# Reading a helical interface: minibinder variants against an iron-molybdenum cofactor biosynthesis domain protein

The starting design is a 65-residue minibinder with two helices. Its long first helix lies along a helical stretch near the C-terminus of the target, a dinitrogenase iron-molybdenum cofactor biosynthesis domain-containing protein. All structures and binding outcomes here are computer predictions, not measurements.

Target sequence: MRICFTSDEAKGLDSTMSYHFGQCPYYVIIDVVDSVVKNVESIPNPFANEHNAYDLPNFMRQKGVDVIIVGRMGPKAQTFFKDYGITPVVGAYGKVKDVLEEYLHGEVKITTSEEEYPQEENEEVSEGDLSTEVDRMKKDIAALRKEIADLKSILIEISKKIK

Starting design: SPGPEKNPREYEEQLYARDRREYMRLQAIVLALLDELERAAGGGRLARAFRERREELARKYARQN

This is the structural model for those sequences.
């Protein structure tokens, strides 16, 4: 069985799950046989910068993914994954290793209800709720990291020239 | 960090709070680097430019927090 997790990190089982399935920076793909982990792969999300991730269910199908485990996924997206033969598991948060252990023991609640997640359009992955706020904050974090690197470079240059 | 919760809303808020703390930590690093740049510049127009940039960003970050 091949299980895919949304992830903020490329740290395999030690990764923290991401809020969003379509705009997470990484996926962690895990091969499990008889409840034993056989392989762990962290990959960059090829759709991380796309407004709509329509090709994501097909991409996961091509990867041989049987189950996708995420924090949030709208009902339209859940239908797309099911149509590709991929079981969506929603409402899962935490470390990949902890959530995987809960899933393998049958403790992860499968949430597929349209009532729990509002109706959506294609823009649902990018607008108008706590998920959108988190995405904005991640972009701001990335921008601050870039500014820090730039300032460190300037500091090195000044230190060479002035002293 | 805490493990997964049976209450996804509370866990989602914990993840947001974690990312918020990282964001605030990075803001503090930017301000500290601008202090170091001011000192490394020694004085004059360059040092004043770094100080003014630090003051501008400190006001911006205060509005966000």

At one end of the first helix, binder Pro8 and Glu12 rest on target Tyr93, and Glu12 also meets target Tyr19 and Leu130 and forms a salt bridge with target Arg72. Next, binder Tyr16, Arg20, Tyr23 and Leu26 cover a largely hydrophobic stripe that includes target Val134, Met137, Ile141 and Leu144. Binder Ile29, Val30, Leu33, Leu34, Glu36, Leu37 and Ala40 follow that stripe from target Ile148 to Ile158.

From the second helix, binder Phe50 reaches target Ile158 and binder Tyr61 reaches target Leu144. Salt bridges flank the stripe, joining binder Glu22 to target Arg145 and binder Arg53 to target Glu147.

Every mutation is in the binder. Each variant is made from, and compared with, the best design so far, called the parent.

## Variant 1: Y11T/E13R

Briefly, what does Y11T/E13R do to binding?

Prediction: It improves it. Binder Tyr11 only grazes target Tyr93, and Thr11 has no lasting contact. Glu13 has no steady partner, whereas Arg13 brushes target Leu130, and the binder shifts position. A positive charge may suit this acidic stretch of the target, but such light contacts explain little, and neither mutation can be credited alone. Both are carried forward.

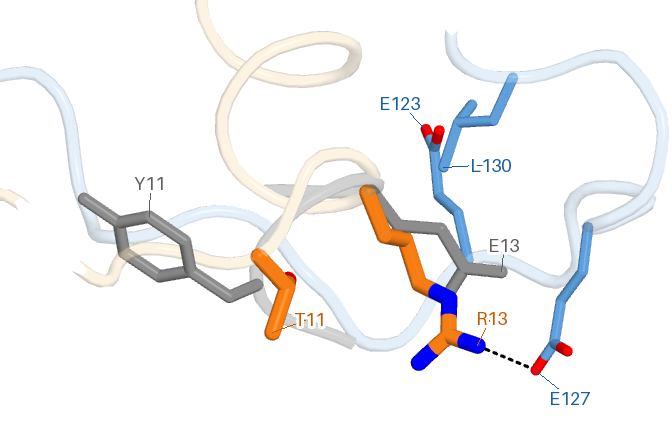
Y11T/E13R near target Glu123, Glu127 and Leu130, with old side chains in gray, new ones in orange and target residues in blue. Each close-up shows one of several predicted models, with close polar atoms joined by dashes; a bond that most other predictions lack is treated as absent in the text.

## Variant 2: R13F/E22W

Is R13F/E22W favourable or unfavourable for binding?

Prediction: Strongly unfavourable. Phe13 grazes target Leu130 as arginine does, and Trp22 keeps the contact with target Ile141. However, the binder moves, parting its Asp19 from target Met137 and its Leu26 from target Arg145. Added bulk or lost charges may disturb the fit, though the two mutations cannot be separated. The parent stays.

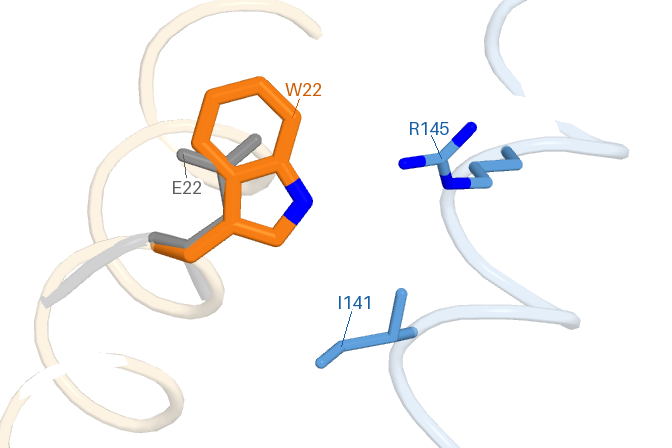
E22W beside target Ile141 and Arg145.

## Variant 3: E12Y

Does binding to the target get worse or better with E12Y?

Prediction: Most likely neither. In the parent, Glu12 rests on target Leu130. Tyr12 also reaches target Ser131 and Val134, but binder Tyr16 loses its own contact with Val134. The gain and the loss may cancel, and the mutation is not kept.

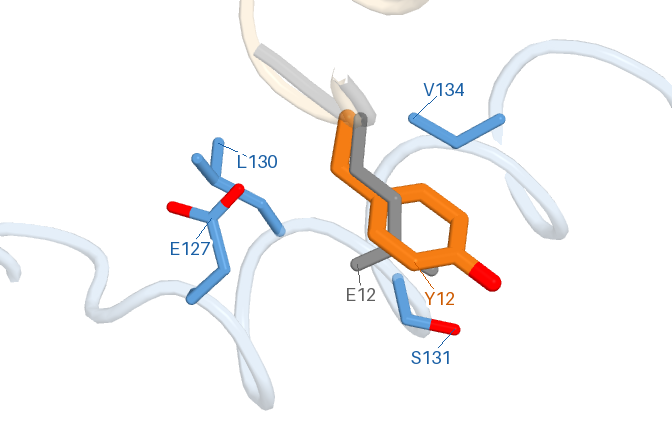
E12Y with target Glu127, Leu130, Ser131 and Val134.

## Variant 4: E12D

Judge the E12D variant: does binding drop?

Prediction: No, it holds steady. Aspartate keeps the negative charge on a side chain one carbon shorter and still lies against target Leu130. The extra reach of glutamate seems unnecessary, and the parent is unchanged.

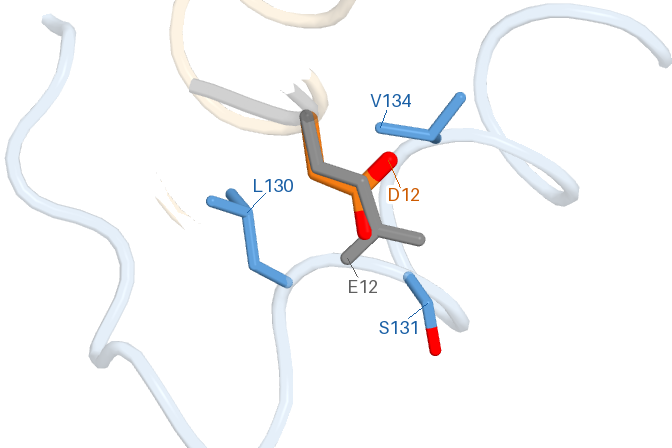
E12D with target Leu130, Ser131 and Val134.

## Variant 5: L34P

In short, how does L34P affect binding?

Prediction: It impairs it severely. Leu34 sits within the binder's first helix, against target Leu151. With proline there, the binder cannot be placed reliably, so there are no new contacts to read. Proline lacks the backbone hydrogen needed for helical hydrogen bonding and probably distorts the helix that carries most of the interface. Leu34 stays.

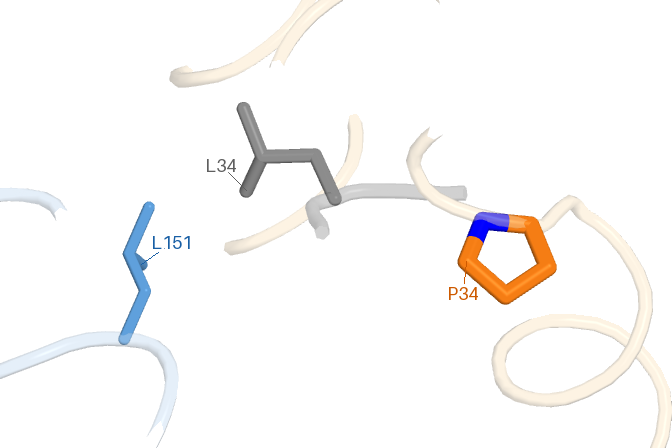
L34P laid onto the parent's pose, next to target Leu151.

## Variant 6: G3N/P8T

Would you call G3N/P8T favourable or unfavourable?

Prediction: Neither; it looks neutral. Position 3 lies in the binder's opening loop and position 8 near the start of its first helix. Neither holds a contact in the parent or the variant, so the starting contact between Pro8 and target Tyr93 is already gone. The pair is set aside.

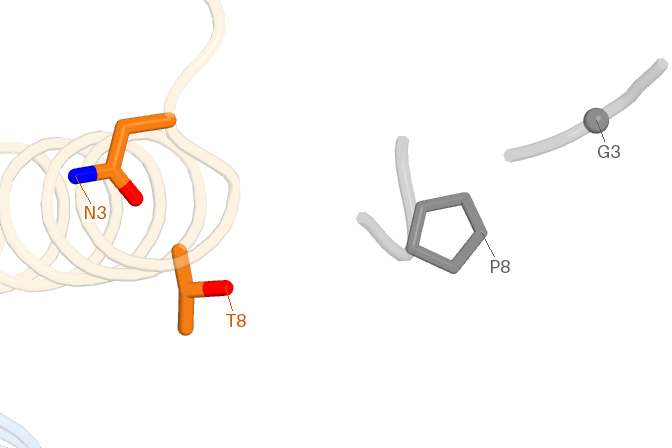
G3N/P8T, with no target residue near enough to draw.

## Variant 7: A41E/F50Y

Can you tell whether binding gets worse or better with A41E/F50Y?

Prediction: Worse, most likely. Ala41 grazes target Ile158, and Glu41 grazes both it and Ile162. On the second helix, Phe50 presses on target Ile158, whereas Tyr50 lies on Leu151 instead. Binder Leu37 loses target Leu151 and Ile154, although binder Tyr16, Ile29 and Leu33 pick up target Val125, Tyr93 and Leu155, respectively.

Both mutations add polarity beside a hydrophobic surface, which may unsettle the packing, but either could be responsible. The parent is retained.

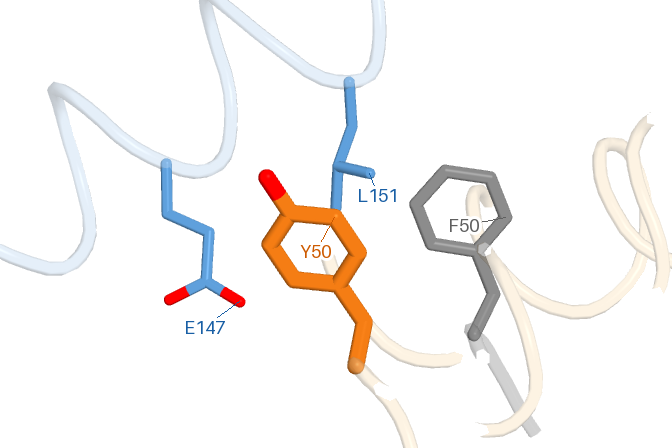
F50Y with target Glu147 and Leu151.

## Variant 8: Y23R

Consider Y23R: does binding to the target drop?

Prediction: No, it climbs. Tyr23, midway along the first helix, lies across target Met137, Asp140, Ile141 and Leu144. Arg23 keeps only Met137 and Asp140 but makes a salt bridge with the aspartate. As the binder resettles, its Tyr61 regains target Leu144.

Arginine plausibly suits this edge of the stripe because its carbon chain can lie on methionine while its charged tip pairs with the acid. Y23R joins the parent.

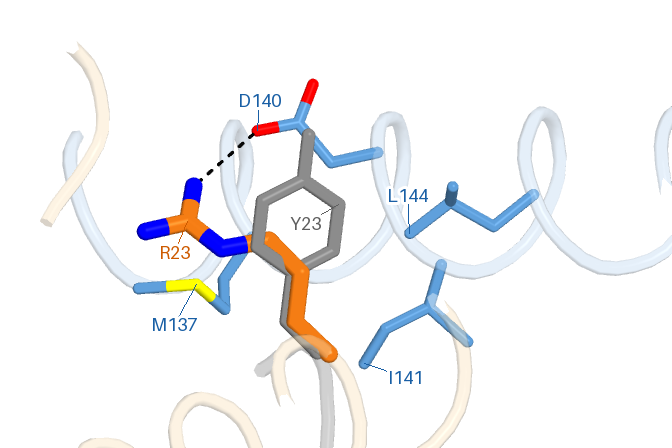
Y23R among target Met137, Asp140, Ile141 and Leu144.

## Variant 9: R9K/R20V

Briefly, what is the effect of R9K/R20V on binding?

Prediction: Essentially none. Arg9 skims target Val125, Ser126, Glu127 and Leu130, while Lys9 settles against Glu127 and preserves the positive charge. Val20 meets target Met137 just as Arg20 does, suggesting that this contact needs only a hydrocarbon surface. Neither mutation is kept.

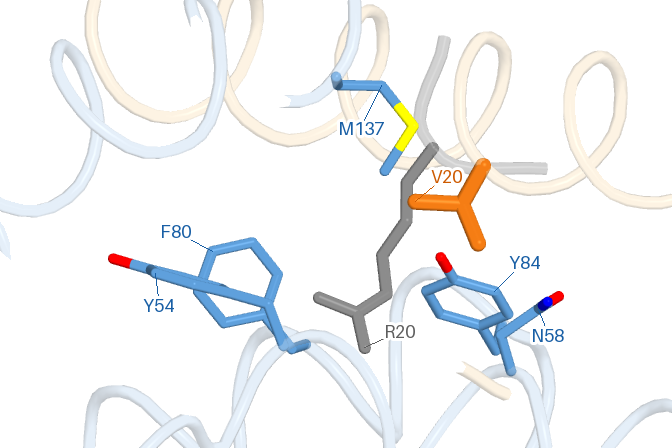
R20V with target Met137, Tyr54, Asn58, Phe80 and Tyr84.

## Variant 10: E5P

Is E5P a favourable or an unfavourable mutation?

Prediction: Neither; it appears neutral. Position 5 has no stable contact with either side chain, and a new contact between binder Ala28 and target Tyr19 brings no evident benefit. Unlike position 34, this site is in a loop, which probably explains why proline is tolerated. The parent stands.

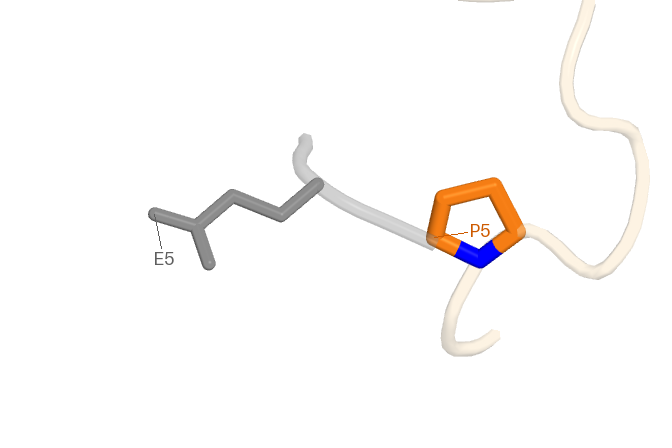
E5P, with no target residue within drawing range.

## Variant 11: R63Q

Does R63Q make binding worse or better?

Prediction: Probably neither. Arg63 lies near the end of the binder's second helix and has no steady partner on the target, nor does Gln63. The charge there appears dispensable, and the mutation is not carried forward.

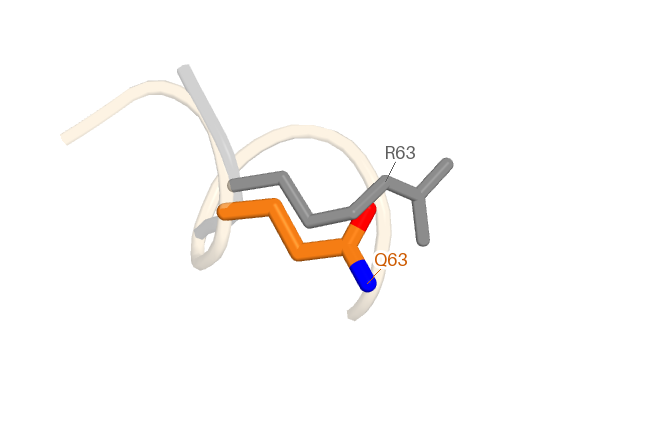
R63Q, with no target residue close enough to show.

## Variant 12: R20I

Judge R20I: does binding fall?

Prediction: No, it stays level. Arg20 rests on target Met137, which Ile20 only brushes, while binder Tyr16 gains a hydrogen bond to target Glu133. These changes may offset each other. Together with the earlier valine, the result suggests that position 20 does not need a charge. Arg20 remains.

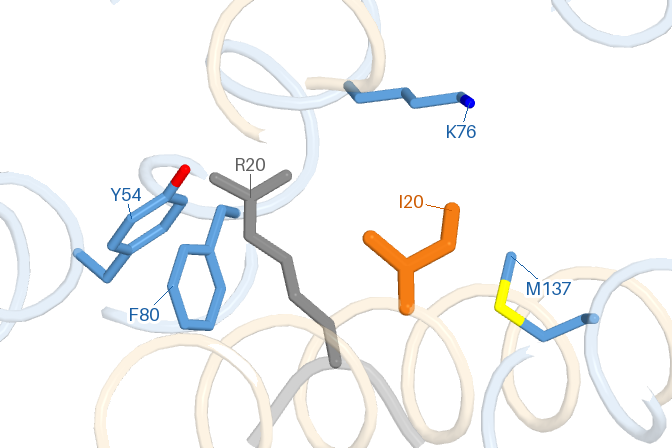
R20I with target Met137, Tyr54, Lys76 and Phe80.

## Variant 13: Y61F

What does Y61F do to binding?

Prediction: Nothing appreciable. Both rings reach from the second helix to target Leu144. Phenylalanine lacks only the hydroxyl group, so the ring seems sufficient for this contact. The parent keeps Tyr61.

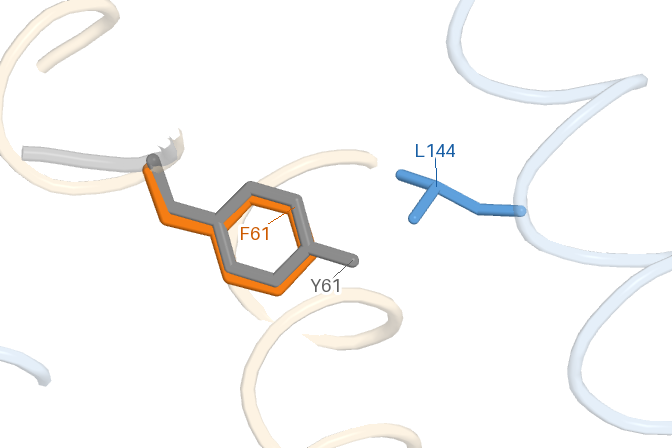
Y61F beside target Leu144.

## Variant 14: R63Y

Is R63Y favourable or unfavourable for binding?

Prediction: Neither. Where Arg63 has no lasting contact, Tyr63 lies against target Tyr54, outside the helical stripe. Arginine, glutamine and tyrosine all fare alike here, so this peripheral contact seems to add little. The mutation is left behind.

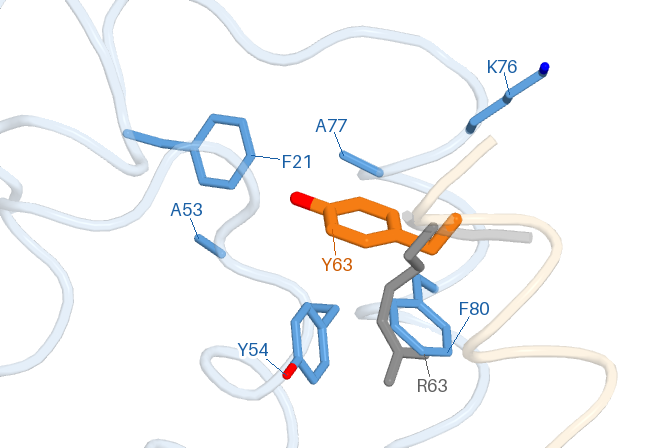
R63Y with target Tyr54 and neighbours including Phe21, Lys76 and Phe80.

## Variant 15: E12Q

Can you say whether binding gets worse or better with E12Q?

Prediction: Most likely neither. Glutamine keeps the shape of glutamate without its charge and likewise rests on target Leu130. Since tyrosine and aspartate are also neutral, position 12 appears to demand no particular size or charge. Glu12 stays.

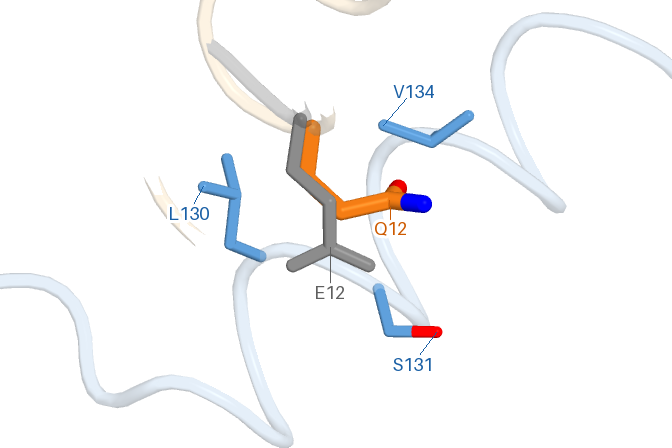
E12Q with target Leu130, Ser131 and Val134.

## Variant 16: A17L

Take A17L: does binding to the target weaken?

Prediction: No, it holds steady. Although it sits next to Tyr16 in the binder's first helix, position 17 makes no persistent contact as alanine or leucine. The extra hydrophobic surface presumably goes unused, and the parent is unchanged.

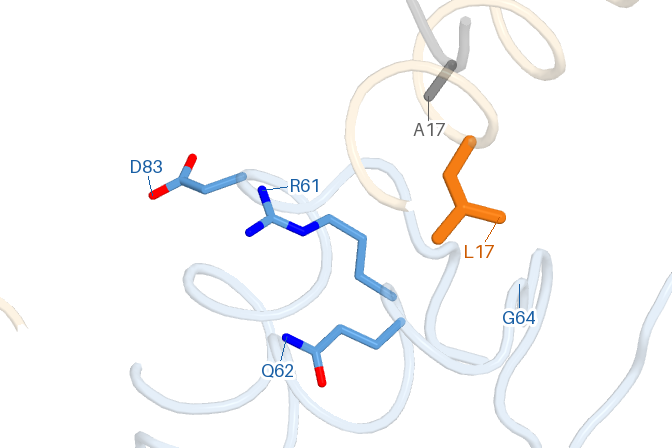
A17L with target Arg61, Gln62, Gly64 and Asp83.

## Variant 17: A62G

Briefly, how does binding respond to A62G?

Prediction: It is about the same. Neither Ala62 nor Gly62 engages the target steadily. Glycine tends to destabilize helices, but so near the end of the chain that cost may be small. The mutation is not kept.

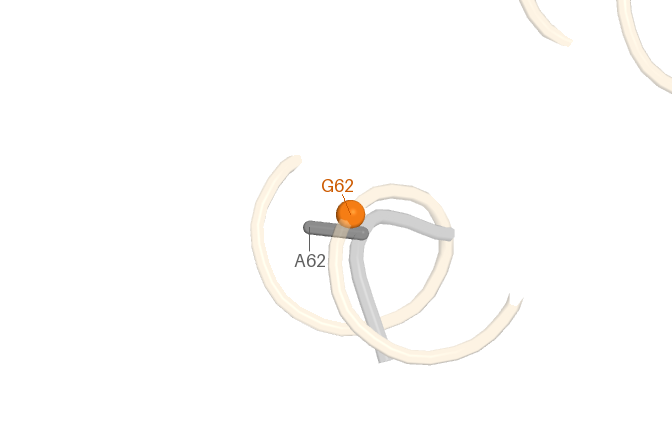
A62G, with no target residue near enough to appear.

## Variant 18: D19V

Would D19V be favourable or unfavourable for binding?

Prediction: Favourable. Asp19, on the first helix, lies against the hydrophobic target residues Met137 and Ile141. Val19 touches only Met137, but the binder shifts so that its Leu15 meets target Val134 and its Arg23 meets target Ile141. Binder Glu12 lets go of target Leu130.

A likely reason is that valine avoids the cost of stripping water from a charged group beside a nonpolar patch, and lets its neighbours fit more closely. D19V is carried forward.

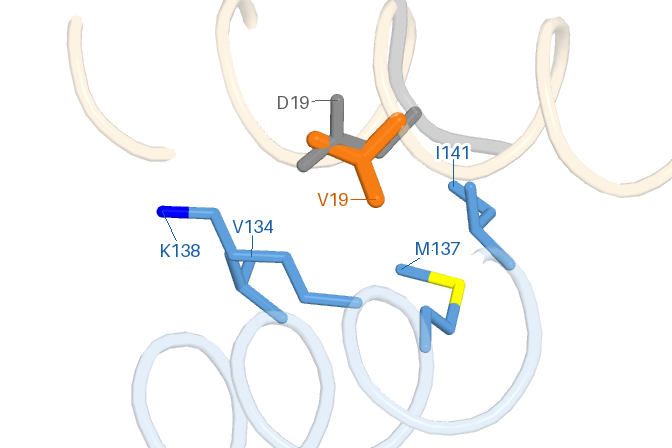
D19V with target Val134, Met137, Lys138 and Ile141.

## Variant 19: Q27M

Does binding get worse or better with Q27M?

Prediction: Worse, most likely. Gln27, on the first helix, lies on target Leu144, and so does Met27. The binder moves, adding contacts from its Arg18 to target Tyr117 and from its Val30 to target Glu147. Methionine would seem a natural partner for leucine, and the contacts do not explain the decline. Gln27 stays.

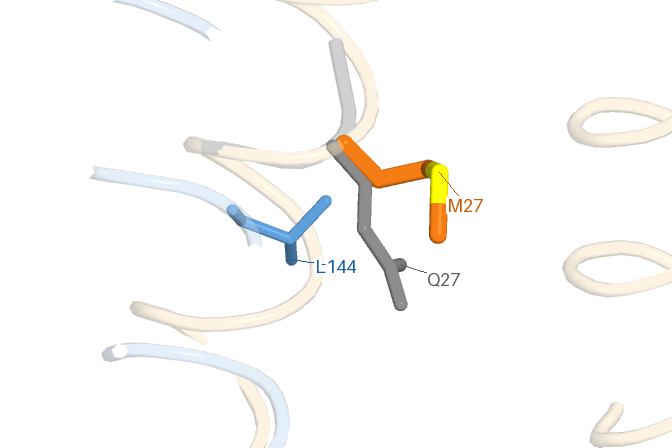
Q27M beside target Leu144.

## The best design

The best design carries Y11T/E13R/D19V/Y23R. It is predicted to bind far better than the start, and its interface is modelled with confidence.

Final sequence: SPGPEKNPRETERQLYARVRRERMRLQAIVLALLDELERAAGGGRLARAFRERREELARKYARQN

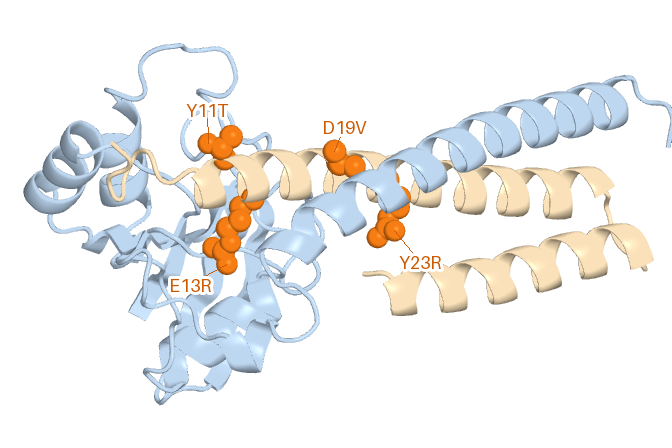
The whole final complex, with the target in pale blue, the binder in pale orange and the side chains that differ from the start as orange spheres.

## What this target wants from a binder

The predictions favour an unbroken helix laid along the target's hydrophobic stripe. Binder Leu15, Tyr16 and Val19 cover the region around target Val134 and Met137. Binder Leu26 spans target Ile141, Leu144 and Ile148, with binder Ile29 and Val30 also on Ile148. Binder Leu33, Leu34, Leu37 and Ala40 continue over target Leu151 to Ile158, supported by aromatic rings at binder positions 50 and 61. Most of these positions are never varied, so their importance is inferred from the modelled structure.

Charge is favoured where it has a partner. Arginine does better than tyrosine at binder position 23, beside target Asp140, and the best design keeps the salt bridges from binder Glu22 to target Arg145 and from binder Arg53 to target Glu147. At binder position 19, which faces nonpolar residues, valine does better than aspartate. Thr11 and Arg13 are favoured as a pair. Binder positions 12, 20 and 63 accept varied side chains with no predicted gain. The pose shifts in neutral variants too, so movement or an added contact is not in itself a sign of improvement.

The predictions argue against proline within the binding helix, the aromatic pair R13F/E22W and the more polar pair A41E/F50Y near target Ile158. They also favour glutamine over methionine at binder position 27, so a more hydrophobic side chain is not preferred everywhere along the stripe.